Substitutions in a nanobody against a nitroreductase family protein

The target is a nitroreductase family protein from Paenibacillaceae.

Target sequence: MKLADYLMDWRNVTQFQDRPVARELVLEVLNDAVWAPNHGLREPWRFVYVDQEGMQAMRQLQQPSPAHLLIIAKEDEDPHRRDEDLAAVCCLVANFELLAREKRLGTRRSMPDWIYDPELRKRFGIRPNERIAVVLDLGHIDPAADGTPAAADRISLELL

Starting nanobody, numbered sequentially along the chain: QVQLAESGGGLVQAGGSLRLSCAASGRSLSEYNMGWFRQAPGKERDFVAGILASNGTTYYADSVKGRFTITRDNYKNTLYLQMDSLKPEDTAVYYCKGLQVSPETFDTVSVWGQGTLVTVSS

Structure prediction before any mutation:
Amino acid sequence: MKLADYLMDWRNVTQFQDRPVARELVLEVLNDAVWAPNHGLREPWRFVYVDQEGMQAMRQLQQPSPAHLLIIAKEDEDPHRRDEDLAAVCCLVANFELLAREKRLGTRRSMPDWIYDPELRKRFGIRPNERIAVVLDLGHIDPAADGTPAAADRISLELL
Amino acid sequence: QVQLAESGGGLVQAGGSLRLSCAASGRSLSEYNMGWFRQAPGKERDFVAGILASNGTTYYADSVKGRFTITRDNYKNTLYLQMDSLKPEDTAVYYCKGLQVSPETFDTVSVWGQGTLVTVSS
Repeated sequence: MKLADYLMDWRNVTQFQDRPVARELVLEVLNDAVWAPNHGLREPWRFVYVDQEGMQAMRQLQQPSPAHLLIIAKEDEDPHRRDEDLAAVCCLVANFELLAREKRLGTRRSMPDWIYDPELRKRFGIRPNERIAVVLDLGHIDPAADGTPAAADRISLELL
Repeated sequence: QVQLAESGGGLVQAGGSLRLSCAASGRSLSEYNMGWFRQAPGKERDFVAGILASNGTTYYADSVKGRFTITRDNYKNTLYLQMDSLKPEDTAVYYCKGLQVSPETFDTVSVWGQGTLVTVSS
């Protein structure tokens, strides 16, 4: 399957198989994904893989999923570098989602309000100079799963 | 904790060849995505070539594709960069890099060697 085929079918997965996600599979995909472009080779990312103890909290915060991965961005004090670093983290996330799809590991990306909650940040080990950039819910998907095109998804251009 | 040491740099005439070596110790190279980077005077460190831990797939910067070849020997725990058809613009300090997401912590581990100088004269 070519990369273009993945891009055309790339969307947030709403339905995962009732099947556990192996920690080693997530690591394999992450190890490939960290080759994302990043200015100054700063590698401004960190990851929190939610273990069984964290899963109880996640049930109240996210839609059901076999696994969760928090993508952490380091926040430089310089606003220009901060923007570059967040862009690099977004590139990493895009890489991860495409590489995961190749292995039939689906993702559901979100930026929910709870990622800013001070108590939950502490619970997940988020440092003062870091932020949760996105939450990825992870689960296996059926290769024959309905990839119905988002026919209502149209690009709108507004002149200002 | 992996440690990396480059060797094989030197002075070479344009059109010549060199082979760089990166010996690893402490951990197996097979655990890391491995790469070569280079830094020309006054410039930032740039990607040259890489090889994935997962399947051995190789990647090259456009400027070196077809001239440079990255290989690894897991038995000798050594990464190589064969550089053919060298040009003066290839002059730089070349660095070996290991990159891994730690299986224990999910932290990214990035390890660099000390560098080896390659000078290509016209």

All structures and outcomes here are predictions from a model, with no experiment behind them.

Trial 1 makes Phe106Pro in CDR3 of the starting design, which serves as the baseline, and predicted affinity falls. Phe106 lies against the target's Arg23, Leu27, Leu30, Phe47 and Tyr49, a largely hydrophobic patch where a helix meets a strand. Proline reaches only Leu27 and Phe47, and the binder's Val101 also loses touch with target Phe47. The small ring probably leaves too much of the patch uncovered. Phe106 stays.

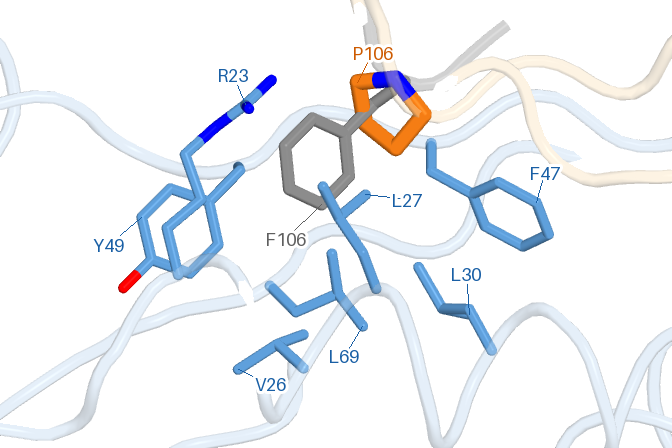
Phe106Pro, with the old side chain in gray, the new one in orange and target residues, including Leu27, Leu30, Phe47 and Tyr49, in blue. Dashes in these pictures mark polar contacts in a single prediction; the text follows the consensus of the predictions, so the two can differ.

Trial 2, Ser102Phe in CDR3, is predicted to be severely damaging. Serine only grazes target Leu27, and with phenylalanine the nanobody can no longer be placed reliably on the target. A bulky ring might disturb the loop, but the contacts do not explain the loss. The baseline is unchanged.

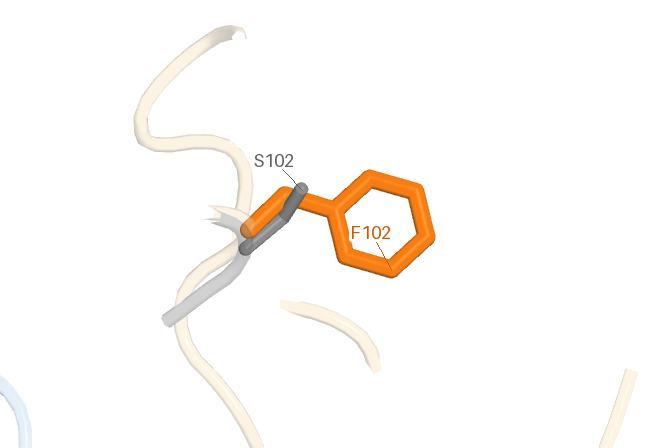
Ser102Phe, with no target residue near enough to be drawn.

Trial 3 combines Leu52Val in CDR2 with Leu99Ser, Phe106Asn and Asp107Gln in CDR3, and predicted affinity falls sharply. In the baseline, Leu52 rests on target Trp35, Leu99 on target Val34 and Phe106 on the hydrophobic patch, while Asp107 just brushes target Arg46. The variant gives no dependable complex. Removing so much nonpolar surface is a plausible cause, though no single substitution can be blamed. None is kept.

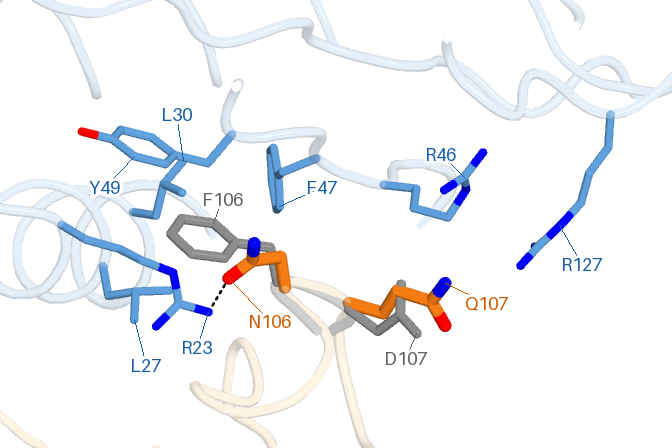
Phe106Asn and Asp107Gln, with target residues including Leu27, Leu30, Arg46, Phe47 and Tyr49.

In trial 4, Asn33Met in CDR1 is predicted to be damaging. Asn33 sits against target Trp35 and forms a hydrogen bond to the backbone of target Asn31. Methionine touches the target's Asn31, Val34 and Trp35 but gives up that bond. The wider contact apparently does not repay the loss of a well-placed polar group, and asparagine is retained.

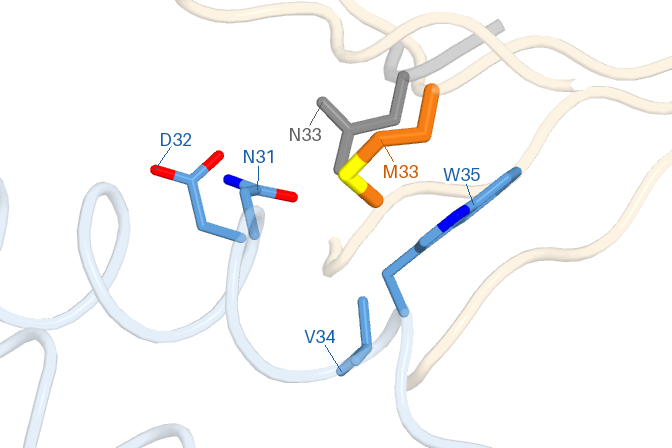
Asn33Met beside target Asn31, Asp32, Val34 and Trp35.

Trial 5 makes Phe106Trp in CDR3, and predicted affinity rises. Tryptophan keeps all of phenylalanine's partners and also reaches the target's Val26 and Leu69. The larger indole ring seems to fill the hydrophobic patch more completely, which agrees with the loss seen for proline. Trp106 enters the baseline.

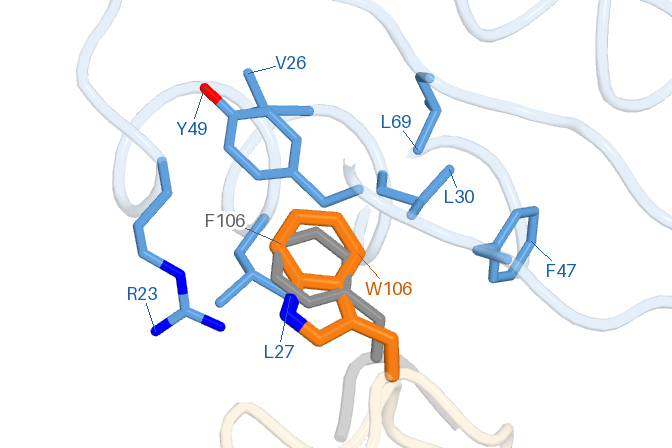
Phe106Trp among target Arg23, Val26, Leu27, Leu30, Phe47, Tyr49 and Leu69.

Trial 6 joins Ile51Ser and Ser54Tyr in CDR2 to Pro103Ile and Trp106Arg in CDR3, a set predicted to be highly damaging. Beforehand, Ile51 has no lasting target contact, Ser54 hydrogen-bonds to target Asp32, and the Pro103 backbone accepts a hydrogen bond from target Arg23. Afterward, the binding arrangement is too uncertain to read. A charge in place of Trp106 probably suits the hydrophobic patch poorly, but the other substitutions could also cost bonds or reshape the loops. The set is dropped.

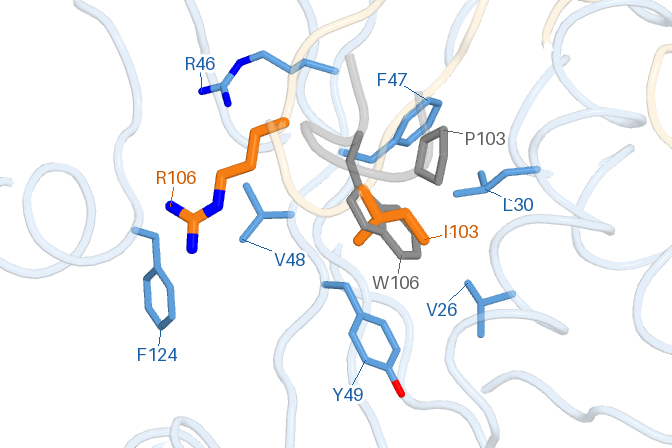
Trp106Arg and Pro103Ile, with target residues including Val26, Leu30, Phe47 and Tyr49.

Trial 7, Leu99Val in CDR3, is predicted to be tolerated, with no clear gain. Leucine contacts target Val34, whereas valine contacts target Trp35. Elsewhere, the binder's framework Phe47 meets target His39 and its Lys97 gains contact and a hydrogen bond with the backbone of target Gly40, while its Arg45 leaves target Leu41. These shifts appear to cancel, and the baseline keeps leucine.

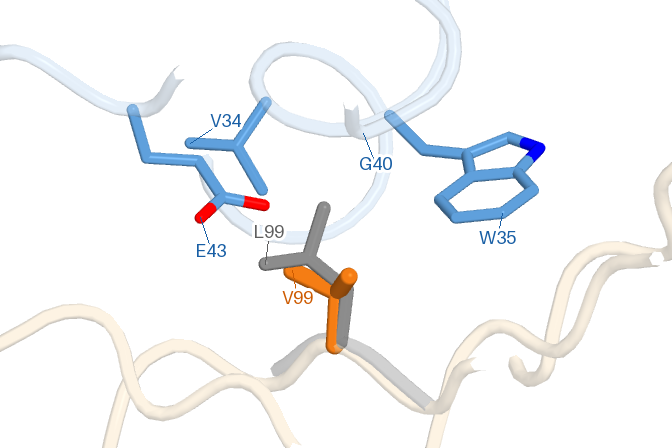
Leu99Val near target Val34, Trp35, Gly40 and Glu43.

Trial 8 introduces Asn33Arg in CDR1, Leu52Tyr in CDR2, and Asp107Asn and Ser110Asn in CDR3. Predicted affinity falls steeply. Asn33 and Leu52 both touch target Trp35 in the baseline, Asp107 lies against target Arg46, and Ser110 hydrogen-bonds to target Glu43. No trustworthy complex emerges for the variant. Crowding around Trp35 and lost hydrogen bonds are possible causes that this trial cannot separate. The baseline stands.

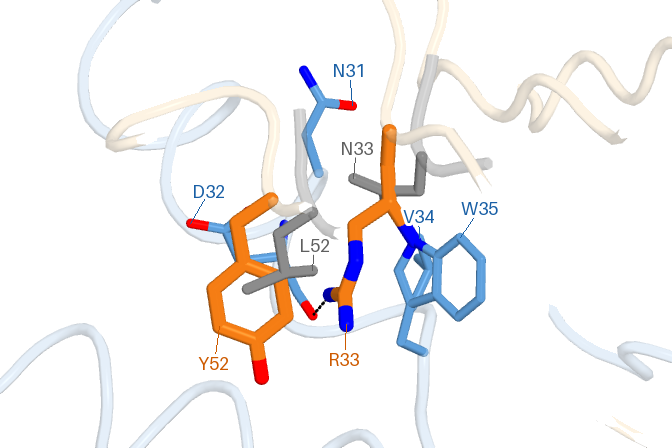
Asn33Arg and Leu52Tyr beside target Asn31, Asp32, Val34 and Trp35.

With Val101Arg in CDR3, trial 9 gives a large fall in predicted affinity. Val101 nestles among the target's Leu27, Leu30, Asn31, Val34 and Phe47, and its backbone hydrogen-bonds to Asn31. With arginine, the model finds no convincing way to seat the nanobody. A long, charged side chain likely cannot fit this mostly nonpolar site, so valine remains.

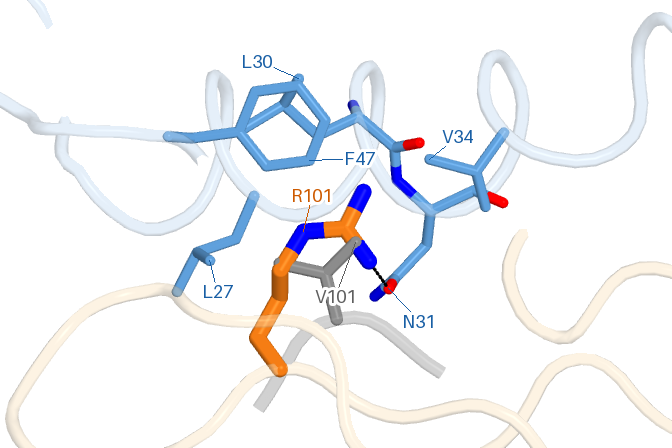
Val101Arg with target Leu27, Leu30, Asn31, Val34 and Phe47.

Trial 10 makes Gly50Gln in CDR2, which is predicted to be damaging. Glycine makes only glancing contact with target Trp35. Glutamine leans on that ring, but the binder's Leu52 loses its hold there. The added polar side chain may be displacing a better hydrophobic partner. Gly50 is kept.

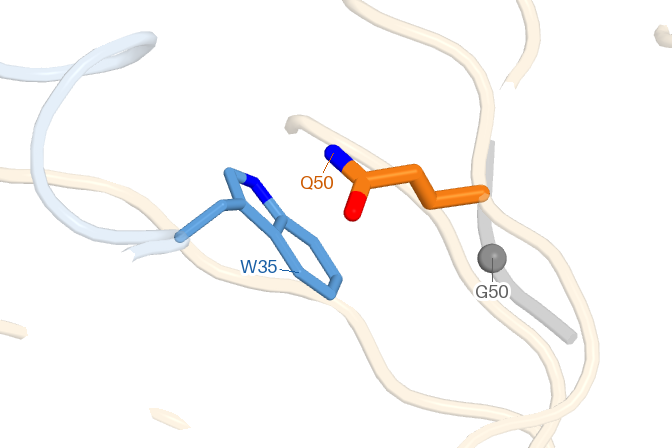
Gly50Gln next to target Trp35.

In trial 11, Tyr59Glu in CDR2 is predicted to be advantageous. Tyrosine has no persistent contact with the target, whereas glutamate lies against His39 in a target loop and hydrogen-bonds to it. A carboxylate is a good acceptor for a histidine NH, and this new link probably outweighs the contact that the binder's Val101 side chain loses with target Asn31. Glu59 joins Trp106 in the baseline.

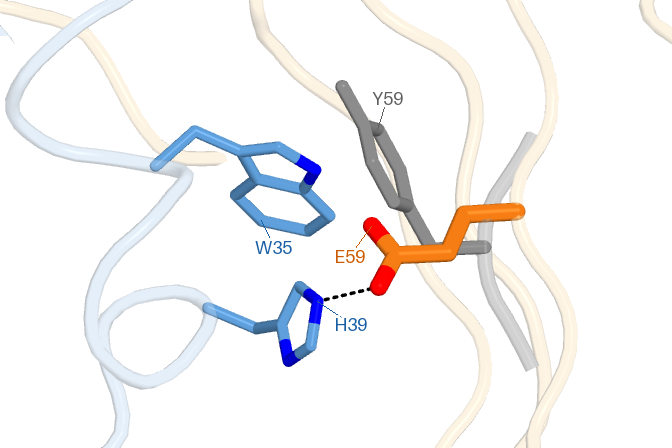
Tyr59Glu with target Trp35 and His39.

Trial 12 makes Trp106Glu in CDR3, and predicted affinity falls. Glutamate forms a salt bridge with target Arg23 and a hydrogen bond to the backbone of target Tyr49. It still touches target Leu27 but no longer reaches Val26, Leu30 or Leu69. The binder's Val101 meanwhile trades target Leu27 for Asn31. Even complementary polar contacts seem to be worth less here than burying a large ring. Tryptophan stays.

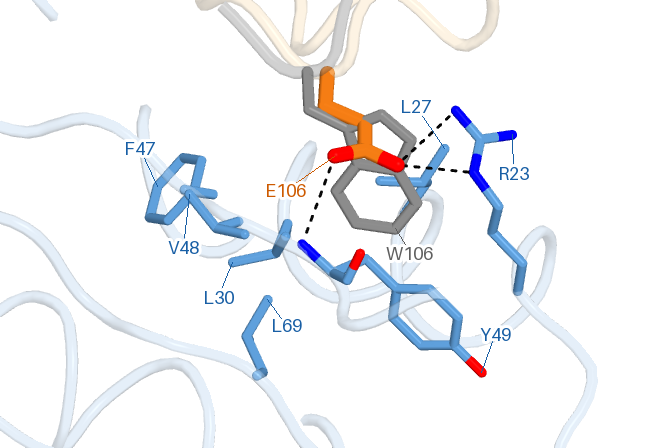
Trp106Glu, with target residues including Arg23, Leu27, Leu30, Tyr49 and Leu69.

Trial 13, Thr108Ser in CDR3, leaves predicted affinity about level. Both side chains hydrogen-bond to target Trp45. Serine gives up threonine's contact with target Glu43, while the binder's Val101 regains target Asn31 and its Trp106 forms a backbone-to-backbone hydrogen bond with target Phe47. The shared hydroxyl may be what matters, with the methyl group adding little. The baseline retains threonine.

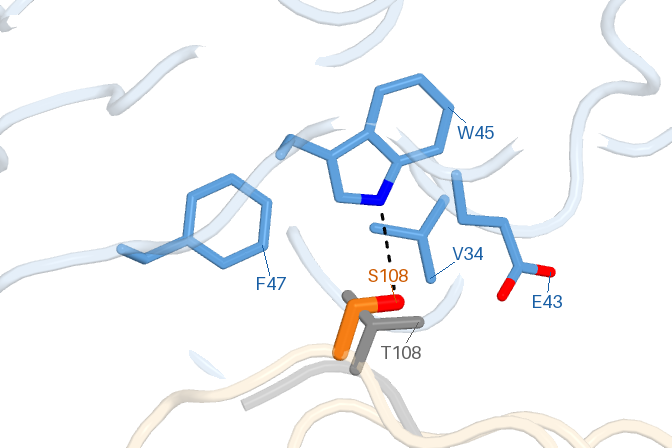
Thr108Ser near target Val34, Glu43, Trp45 and Phe47.

Trial 14 combines Gly50Arg in CDR2 with Lys97Asp, Val101Ile and Ser102Gly in CDR3, and the group is predicted to be strongly damaging. Arg50 reaches the target's Trp35 and His39 and bonds to the Trp35 backbone. Ile101 keeps valine's contacts and adds one with target Asn31, and Gly102, like serine, only skims target Leu27. The visible loss is at Lys97, which hydrogen-bonds to the backbone of target His39 and Gly40 and forms a salt bridge with target Glu43. Aspartate holds none of these and may be repelled by Glu43, though its effect is not isolated. Nothing is carried forward.

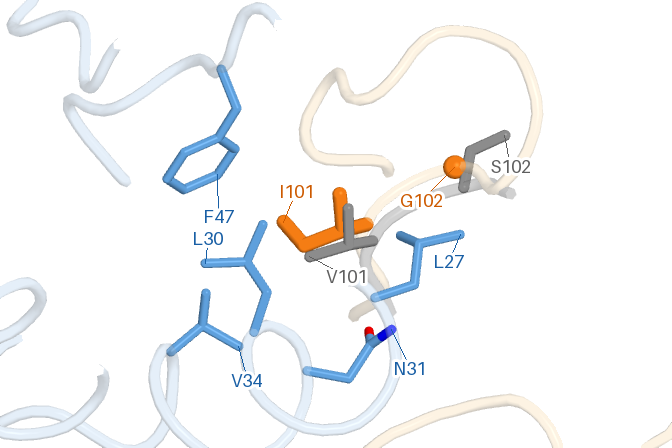
Val101Ile and Ser102Gly with target Leu27, Leu30, Asn31, Val34 and Phe47.

Trial 15 combines Lys97Ile, Gln100Arg, Ser102Glu and Thr105Ile, all in CDR3, and predicted affinity rises. Ile97 stays against target Gly40 without lysine's hydrogen bonds or salt bridge, so those appear dispensable in this setting. Arg100, like glutamine, scarcely reaches target Asn31, and neither Glu102 nor Ile105 holds a target contact. Elsewhere in the loop, Asp107 gains a salt bridge with target Lys74, Trp106 gains a backbone hydrogen bond with target Phe47, and Val101 picks up target Asn31 while leaving Leu27 and Phe47. The substituted residues' own contacts do not explain the gain. The loop may settle more favorably as a whole, but no one substitution can take the credit. All are kept.

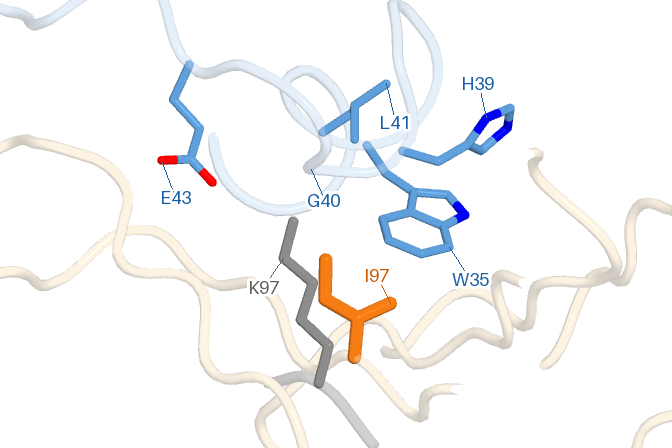
Lys97Ile with target Trp35, His39, Gly40, Leu41 and Glu43.

The best design overall carries Tyr59Glu, Lys97Ile, Gln100Arg, Ser102Glu, Thr105Ile and Phe106Trp, and its predicted affinity is far above that of the starting nanobody. Its interface is modelled with confidence.

Final sequence: QVQLAESGGGLVQAGGSLRLSCAASGRSLSEYNMGWFRQAPGKERDFVAGILASNGTTEYADSVKGRFTITRDNYKNTLYLQMDSLKPEDTAVYYCIGLRVEPEIWDTVSVWGQGTLVTVSS

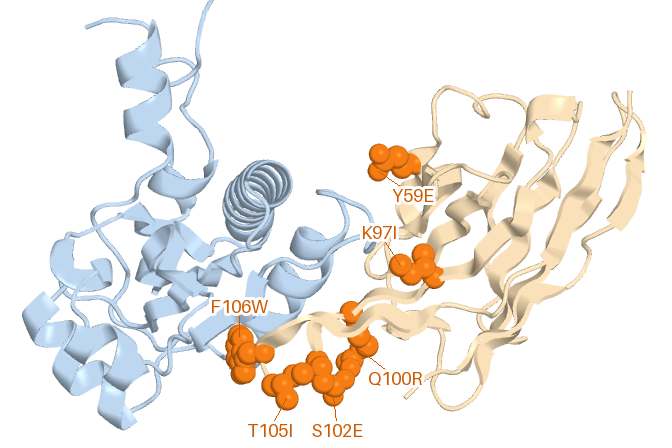
The whole final complex, with the target in pale blue, the binder in pale orange and the side chains that differ from the start as orange spheres.

Against this target, the predictions favor a binder whose CDR3 covers the hydrophobic surface around the target's Leu27, Leu30, Val34, Phe47 and Tyr49. That calls for a large aromatic side chain at binder position 106, with tryptophan ahead of phenylalanine, and a compact nonpolar one such as valine at 101. In the final model, the binder's Leu52 and Leu99 cover target Trp35, and its framework Phe37 and Trp112 cover target Leu41. Valine is also tolerated at 99.

Around that core, the predictions favor well-placed hydrogen-bonding groups on the binder: asparagine at 33 for the backbone of target Asn31, glutamate at 59 for target His39, and threonine or serine at 108 for target Trp45. The binder's Ser54, Asp107 and Ser110 pair with the target's Asp32, Lys74 and Glu43, respectively, although no trial tests them alone. Isoleucine at 97 is supported only together with its companion substitutions.

The predictions disfavor proline or glutamate at binder position 106, arginine at 101, phenylalanine at 102, methionine at 33 and glutamine in place of Gly50. A new contact is not expected to help if it costs the binder its hydrophobic cover of the target.